# Reworking a nanobody against holo-[acyl-carrier-protein] synthase

The target is holo-[acyl-carrier-protein] synthase from Clostridia.

Target sequence: MIIGVGVDTVEISRIEQSIQIEHFIHSVFTEGEIKNEHGNRAEYYATRFACKEAVFKALNRKLDFRTIETLNHEDGSPYVVNRYDVKNILISITTEAGLATAFCVIEN

Starting nanobody, numbered sequentially: QVQLVETGGGLVQPGGSLRLSCTASGFTVEFKFLTWYRQAPGKQRELVAVINSDDGSANYTDSVRGRFTISRDNTKNMVYLQMNSLKPEDTAVYYCNVISGLSWGQGTQVTVSS

This is the structural model for those sequences.
Amino acid sequence: MIIGVGVDTVEISRIEQSIQIEHFIHSVFTEGEIKNEHGNRAEYYATRFACKEAVFKALNRKLDFRTIETLNHEDGSPYVVNRYDVKNILISITTEAGLATAFCVIEN
Amino acid sequence: QVQLVETGGGLVQPGGSLRLSCTASGFTVEFKFLTWYRQAPGKQRELVAVINSDDGSANYTDSVRGRFTISRDNTKNMVYLQMNSLKPEDTAVYYCNVISGLSWGQGTQVTVSS
């Protein structure tokens, strides 16, 4: 049963500016997300920021935004590390026209 | 969607100070990262400062570090930018936003003129 939905879009250029500020990456992203960095750097962190926002909205509970962690399976598909006592957390991400968008569905 | 409104701009002499304010309006969720940007004539809008609302930590671009201070008043849902030791190159329209915010307010004009 679907119990939550979240969506977020962020401008890649805003993340590009933010990640150039010293310590910003470590203040926002998990060590796992940093180790998982791949592809274009600004696009990567923009998608992960959008993931954090989408998952946060879908969970709709008090939690530390920074602890929301999205990694990749071997086939390249994204997943959320499920620490939230729910059955499934489903995520999809895309980039287009300078935007990163993430969509999250929570099943219980 | 959150809408943030900028105030406090004005005309000051080099070396002067201004305090900009950003107030929230509309539907709001507690936001994790609040920002100030600026746009000088003919230039792209550039990030100036960011504050993490969870722990109050702030980060700044090199051009303003040590002169500007971003802060948040959680009791009034307000964000501030204290600007000290202002220089002519700080002349711009200043905007506040959240990192993920796709729309911009009117901004507030800061003019530093000798």

All structures and changes in binding here come from computation, not experiment.

## 1. V29Y and S100Y

Swapping in V29Y and S100Y is computed to be strongly unfavorable. The binder's Val29 in CDR1 has no steady partner, while Ser100 in CDR3 rests on target Val10 and hydrogen-bonds to target Glu53. The variant cannot be placed reliably. Tyrosine may be too bulky at 100, though the pairing leaves that open.

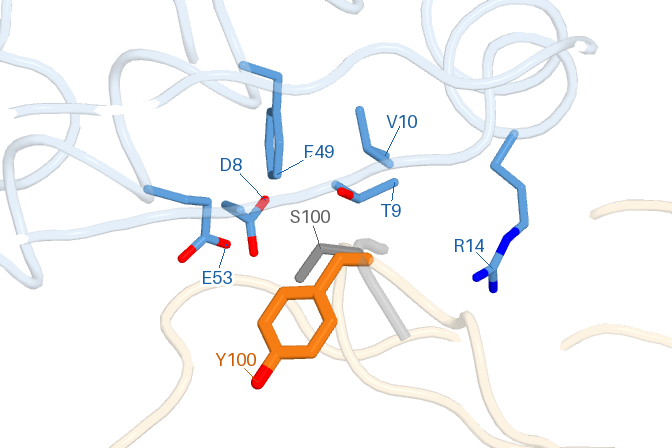
S100Y overlaid on the earlier pose near target Val10 and Glu53, with the old side chain gray, the new orange and target residues blue. In every panel, a dashed line is a polar contact in that particular model; the text goes by what most predictions agree on, which may be fewer bonds.

## 2. D55S and S100T

With D55S and S100T, predicted affinity is lower. Binder Thr100 lies against target Val10, Phe49 and Glu53, without serine's hydrogen bond. In CDR2, Ser55 gives up Asp55's salt bridge to target Arg66, a plausible source of the loss.

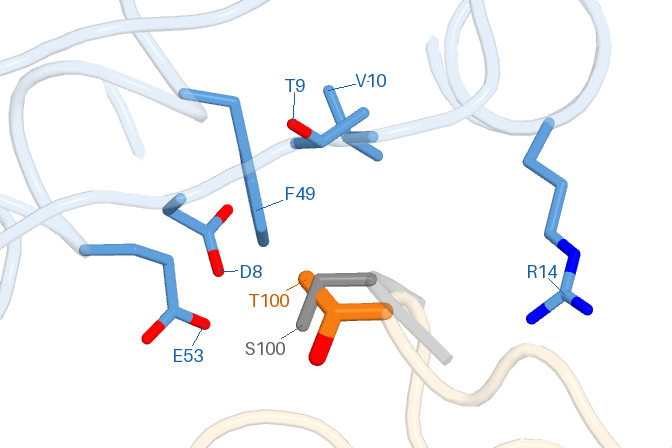
S100T beside target Val10, Phe49 and Glu53.

## 3. N97D and G101L

The CDR3 swaps N97D and G101L make the modelled interface deteriorate sharply. Beforehand, Asn97 grazes target Arg14 and the Gly101 backbone hydrogen-bonds to it. No dependable pose emerges afterwards, so an acid near that arginine does not rescue the pair. Perhaps the loop needs glycine's flexibility.

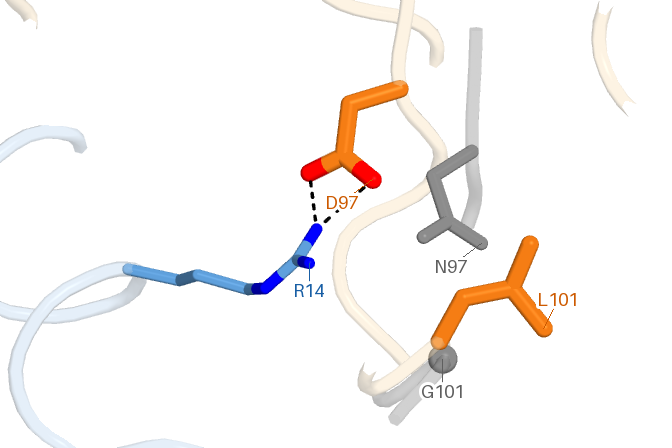
N97D and G101L with target Arg14.

## 4. S100R and L102R

Predicted affinity is much lower with S100R and L102R. Binder Ser100 and Leu102 touch target Glu53 and Glu11 respectively, so the new charges look complementary, yet the pose becomes uncertain. One reading is that arginine does not fit at 100.

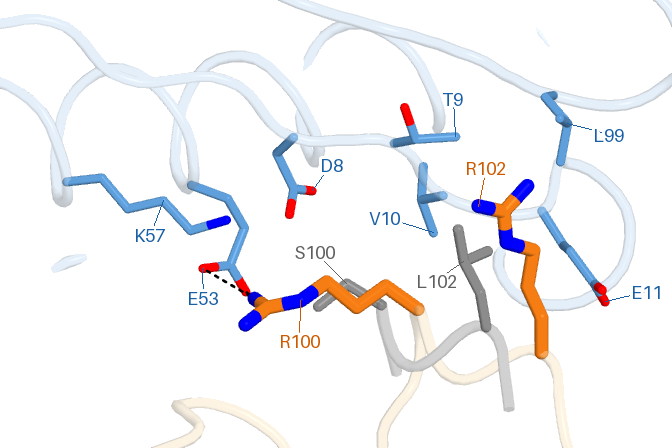
S100R and L102R near target Asp8, Glu11 and Glu53.

## 5. F33D and I99Y

Together, F33D and I99Y are computed to be highly unfavorable. Phe33 in CDR1 and Ile99 in CDR3 cover a hydrophobic patch formed by target Phe24, Val28, Phe49 and Phe65. The variant has no trustworthy placement. Burying aspartate there is probably costly, and tyrosine may add crowding.

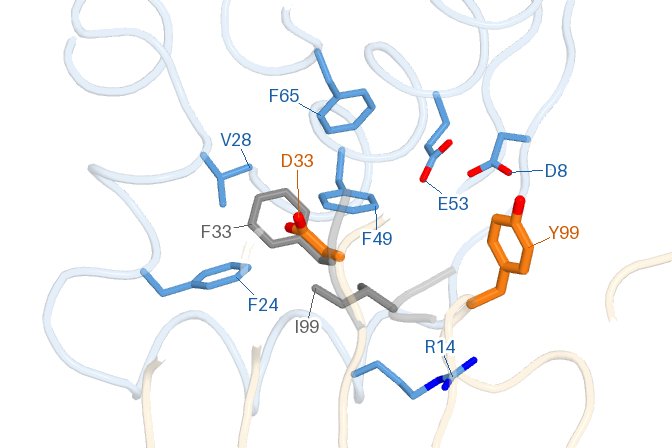
F33D and I99Y overlaid on the earlier pose among target Phe24, Val28, Phe49 and Phe65.

## 6. F33L and L102R

The modelled interface improves with F33L and L102R, and this variant replaces the start as the current lead. Binder Leu33 keeps target Val28, Phe49 and Phe65 and adds Phe24. Where Leu102 only leaned on target Thr9 and Glu11, Arg102 forms a salt bridge with Glu11. Either swap could help, and the result points to Arg100 as the problem in variant 4.

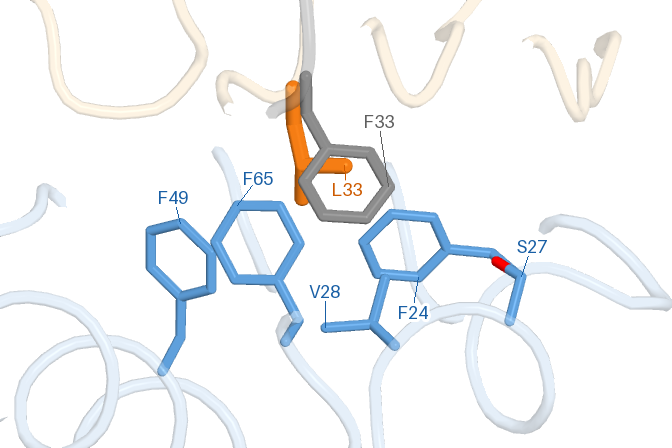
F33L against target Phe24, Val28, Phe49 and Phe65.

## 7. F31W and L33N

Adding F31W and L33N leaves predicted affinity far lower. In the current lead, Phe31 rests on target Lys62 and Leu33 sits in the hydrophobic patch. The variant's pose is unresolved. Polar asparagine probably suits that patch poorly, although the larger Trp31 may share the blame.

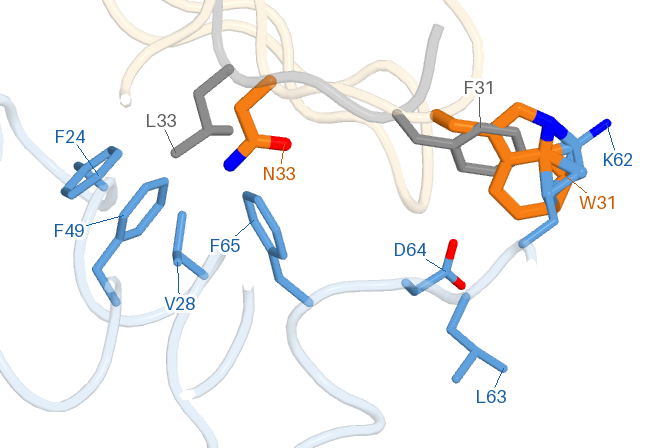
F31W and L33N near target Phe24, Phe49, Lys62 and Phe65.

## 8. D54F and S57T

The CDR2 pair D54F and S57T is computed to be favorable, and both join the current lead. Binder Asp54 sat close to target Asp64, whereas Phe54 packs against it, presumably relieving charge repulsion. Thr57 only brushes target Ser27, as serine did. Binder Asn52 and Asn59 gain hydrogen bonds to target Asp64 and Ser27 respectively.

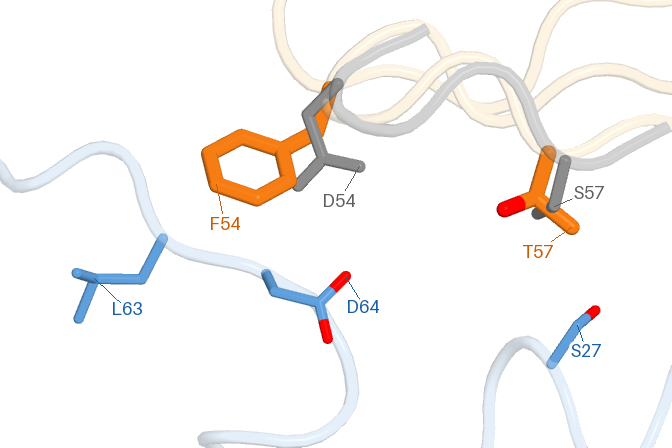
D54F and S57T with target Ser27, Leu63 and Asp64.

## 9. F31I and I99W

Under F31I and I99W, the modelled interface deteriorates badly. Binder Ile31 loses target Lys62. Trp99 touches more of the target than Ile99, but lacks its backbone hydrogen bond to target Arg14, and binder Leu33 slips off target Val28. The large ring may be displacing its neighbors.

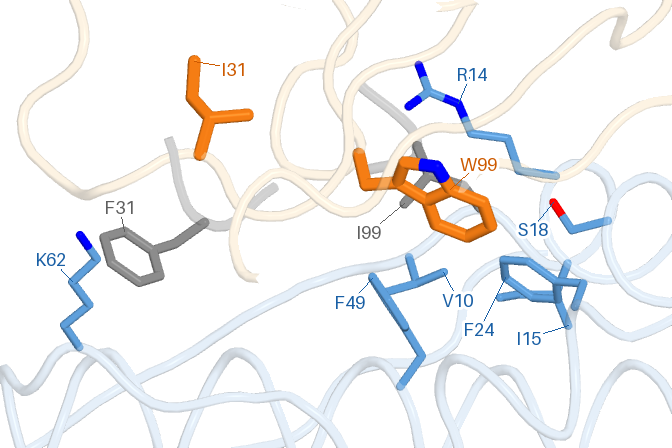
F31I and I99W near target Arg14, Phe24, Phe49 and Lys62.

## 10. F31Y and N97F

F31Y with N97F gives much lower predicted affinity. Locally both gain: Tyr31 adds target Leu63 to Lys62, and Phe97 presses on target Arg14, which Asn97 hardly reached. However, binder Val98 and Trp104 lose their hold on Arg14, suggesting that Phe97 disrupts a better arrangement.

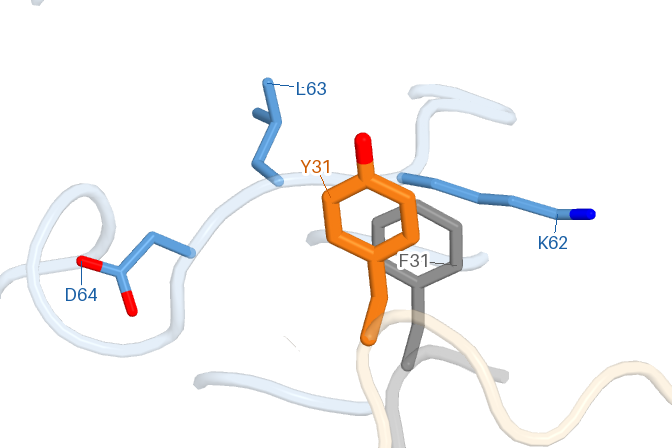
F31Y beside target Lys62, Leu63 and Asp64.

## 11. V50Y, N52K and N59H

The triple swap V50Y, N52K and N59H is computed to be very unfavorable. In the current lead's CDR2, Val50 and Asn59 touch target Phe24, while Asn52 and Asn59 supply hydrogen bonds. All three replacements are larger and may overcrowd this face, but there is no reliable pose to check.

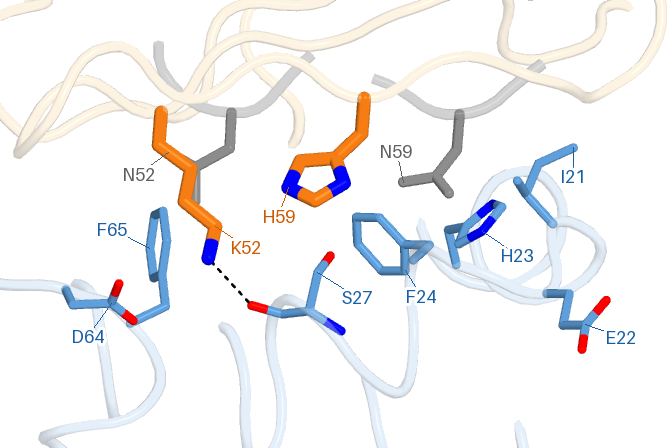
N52K and N59H near target Phe24, Ser27, Asp64 and Phe65.

## 12. N52G and I99P

Predicted affinity falls steeply with N52G and I99P. Binder Gly52 abandons target Asp64 and Phe65. Pro99 keeps target Phe49 but loses Ile15 and the backbone hydrogen bond to Arg14. Binder Leu33 also loses part of the hydrophobic patch, so altered backbone geometry may be spreading the damage.

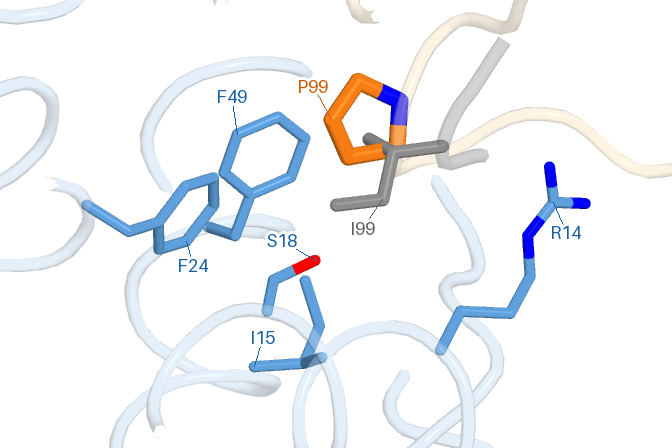
I99P among target Arg14, Ile15 and Phe49.

## 13. L34M and S100T

With L34M and S100T, predicted affinity is higher, and the current lead takes both. Neither residue at binder position 34 makes steady target contact. Ser100 only skims the target in this background, whereas Thr100 settles on target Val10 and Phe49, plausibly through its extra methyl. That casts suspicion on D55S in variant 2, though the backgrounds differ and Met34 could act indirectly.

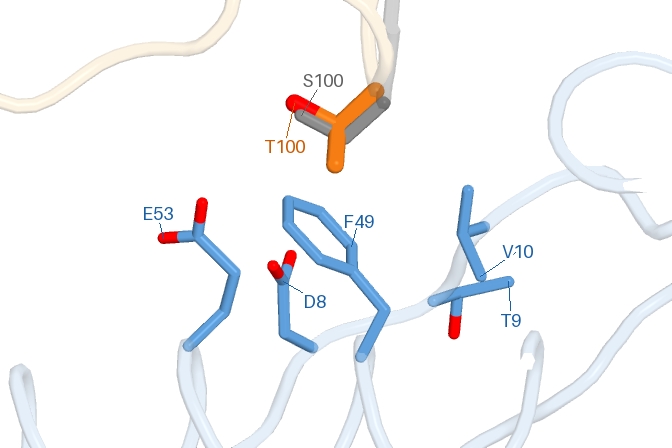
S100T with target Val10, Phe49 and Glu53.

## 14. L33F and I99L

The modelled interface deteriorates with L33F and I99L. Binder Phe33 misses target Phe24. Leu99 picks it up, but surrenders target Ile15 and the backbone bond to Arg14. Both positions stay hydrophobic, so shape seems to matter too.

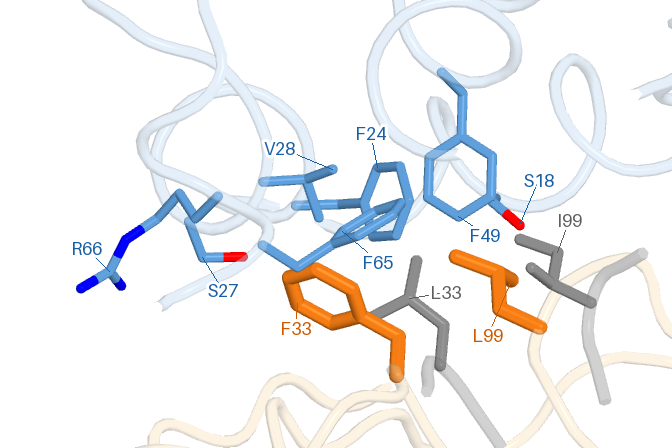
L33F and I99L against target Phe24, Val28, Phe49 and Phe65.

## 15. F31K and G101D

Combining F31K and G101D is computed to be unfavorable. Binder Asp101 preserves the backbone bond to target Arg14. Lys31 loses target Leu63 and brings a positive charge beside target Lys62. Either effect, or the loss of glycine, might outweigh a new salt bridge from binder Glu30 to that lysine.

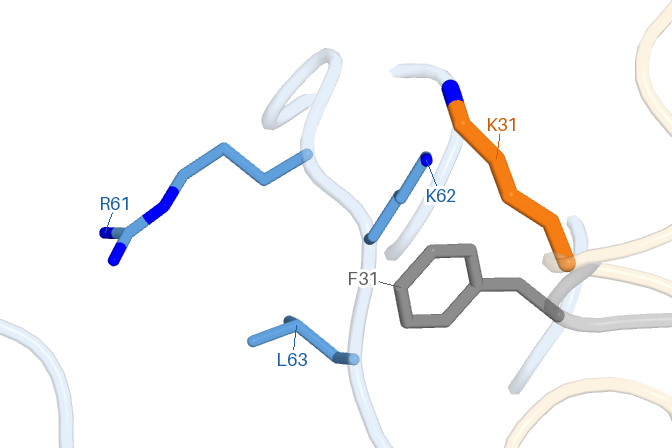
F31K near target Arg61, Lys62 and Leu63.

## 16. E30R, L33F and I99L

E30R, L33F and I99L together lower predicted affinity. Binder position 30 has no steady partner before or after. Leu99 retains the bond to target Arg14 this time but again loses Ile15, while binder Phe33 loses target Phe24 and Phe49. As in variant 14, poorer hydrophobic fit is a reasonable explanation.

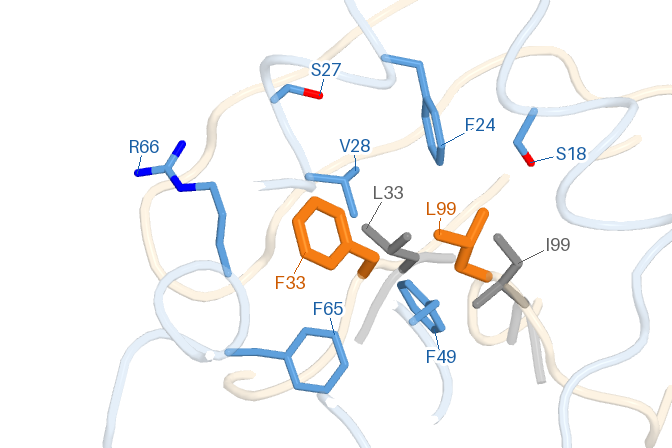
I99L and L33F among target Phe24, Val28, Phe49 and Phe65.

## 17. E30R, K32N and L33F

The CDR1 swaps E30R, K32N and L33F are computed to be unfavorable. Phe33 keeps all of leucine's partners and Arg30 finds none. Asn32 forfeits Lys32's salt bridge to target Glu53, and binder Asn52 leaves target Phe65. The contacts do not single out a cause.

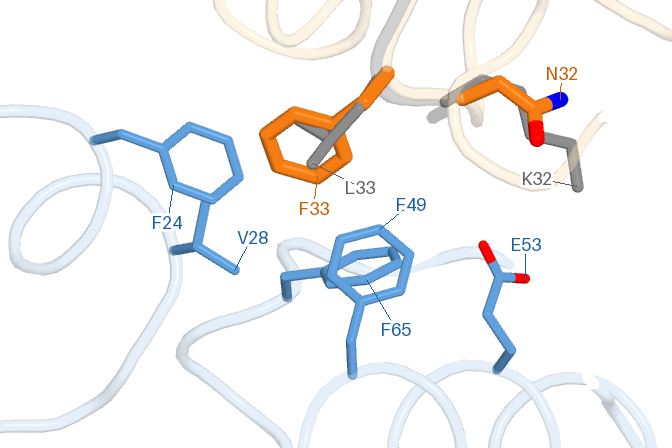
K32N and L33F near target Phe49, Glu53 and Phe65.

## 18. K32N, L33F and V50I

With K32N, L33F and V50I, the modelled interface improves, and all three enter the current lead. Binder Phe33 covers the hydrophobic patch, and Asn32 again drops the bridge to target Glu53. Ile50 keeps valine's contact with target Phe24 and also reaches Ser18, while binder Glu30 gains a salt bridge to target Lys62. The advantage over variant 17 could come from Ile50, from keeping Glu30, or from both.

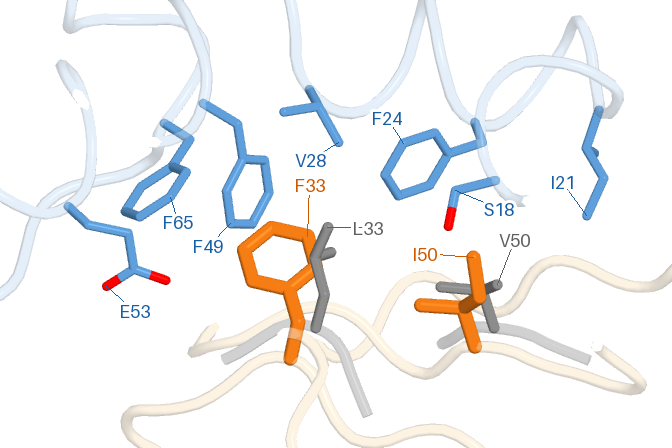
L33F and V50I with target Ser18, Phe24, Val28 and Phe49.

## 19. F31L and R102P

Predicted affinity is lower with F31L and R102P. Binder Leu31 keeps target Phe56 and adds Lys62. Pro102 loses arginine's salt bridge to target Glu11 and its contact with target Leu99, while binder Thr35 and Tyr37 lose hydrogen bonds to target Arg14. Proline looks the likelier culprit.

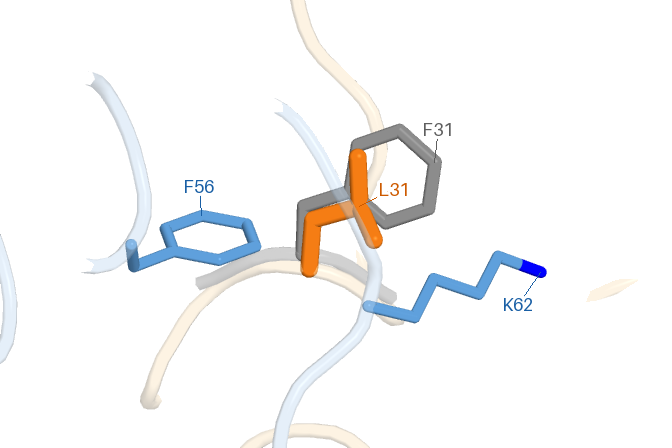
F31L beside target Phe56 and Lys62.

## The resulting design and what the target wants

Variant 18 is the best overall, with much higher predicted affinity than the start. It carries K32N, L34M, V50I, D54F, S57T, S100T and L102R, with position 33 back at phenylalanine.

Final sequence: QVQLVETGGGLVQPGGSLRLSCTASGFTVEFNFMTWYRQAPGKQRELVAIINSFDGTANYTDSVRGRFTISRDNTKNMVYLQMNSLKPEDTAVYYCNVITGRSWGQGTQVTVSS

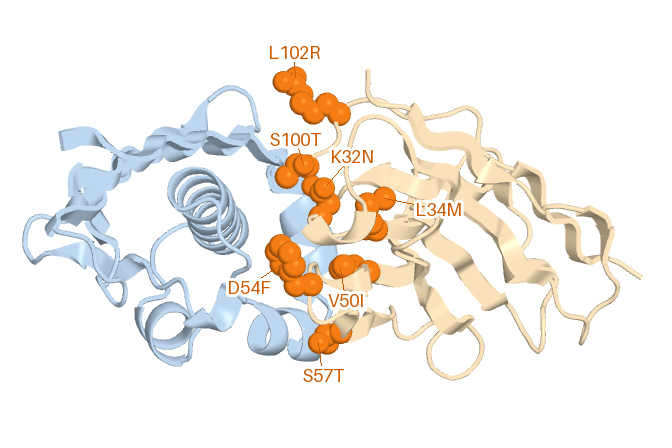
The final complex, with the target pale blue, the binder pale orange and side chains that differ from the start as orange spheres.

The predictions favor well-fitted hydrophobic side chains over target Phe24, Val28, Phe49 and Phe65. On the binder, that means phenylalanine or leucine at 33, depending on its neighbors, and isoleucine at 50 and 99. They also favor an undisturbed network around target Arg14, supplied by binder Thr35, Tyr37, Trp104 and the CDR3 backbone.

Around that core, the favored design pairs binder Glu30 with target Lys62, binder Asp55 with target Arg66, and binder Arg102 with target Glu11. It keeps Phe31, hydrogen-bonding asparagines at 52 and 59, and Gly101, with a compact threonine at 100 and phenylalanine in place of the acid at 54.

The predictions argue against polar residues at binder position 33, large side chains at 97 and 100, aromatic rings at 99, and proline at 99 or 102. Since every variant combines swaps, these preferences for individual positions remain inferences.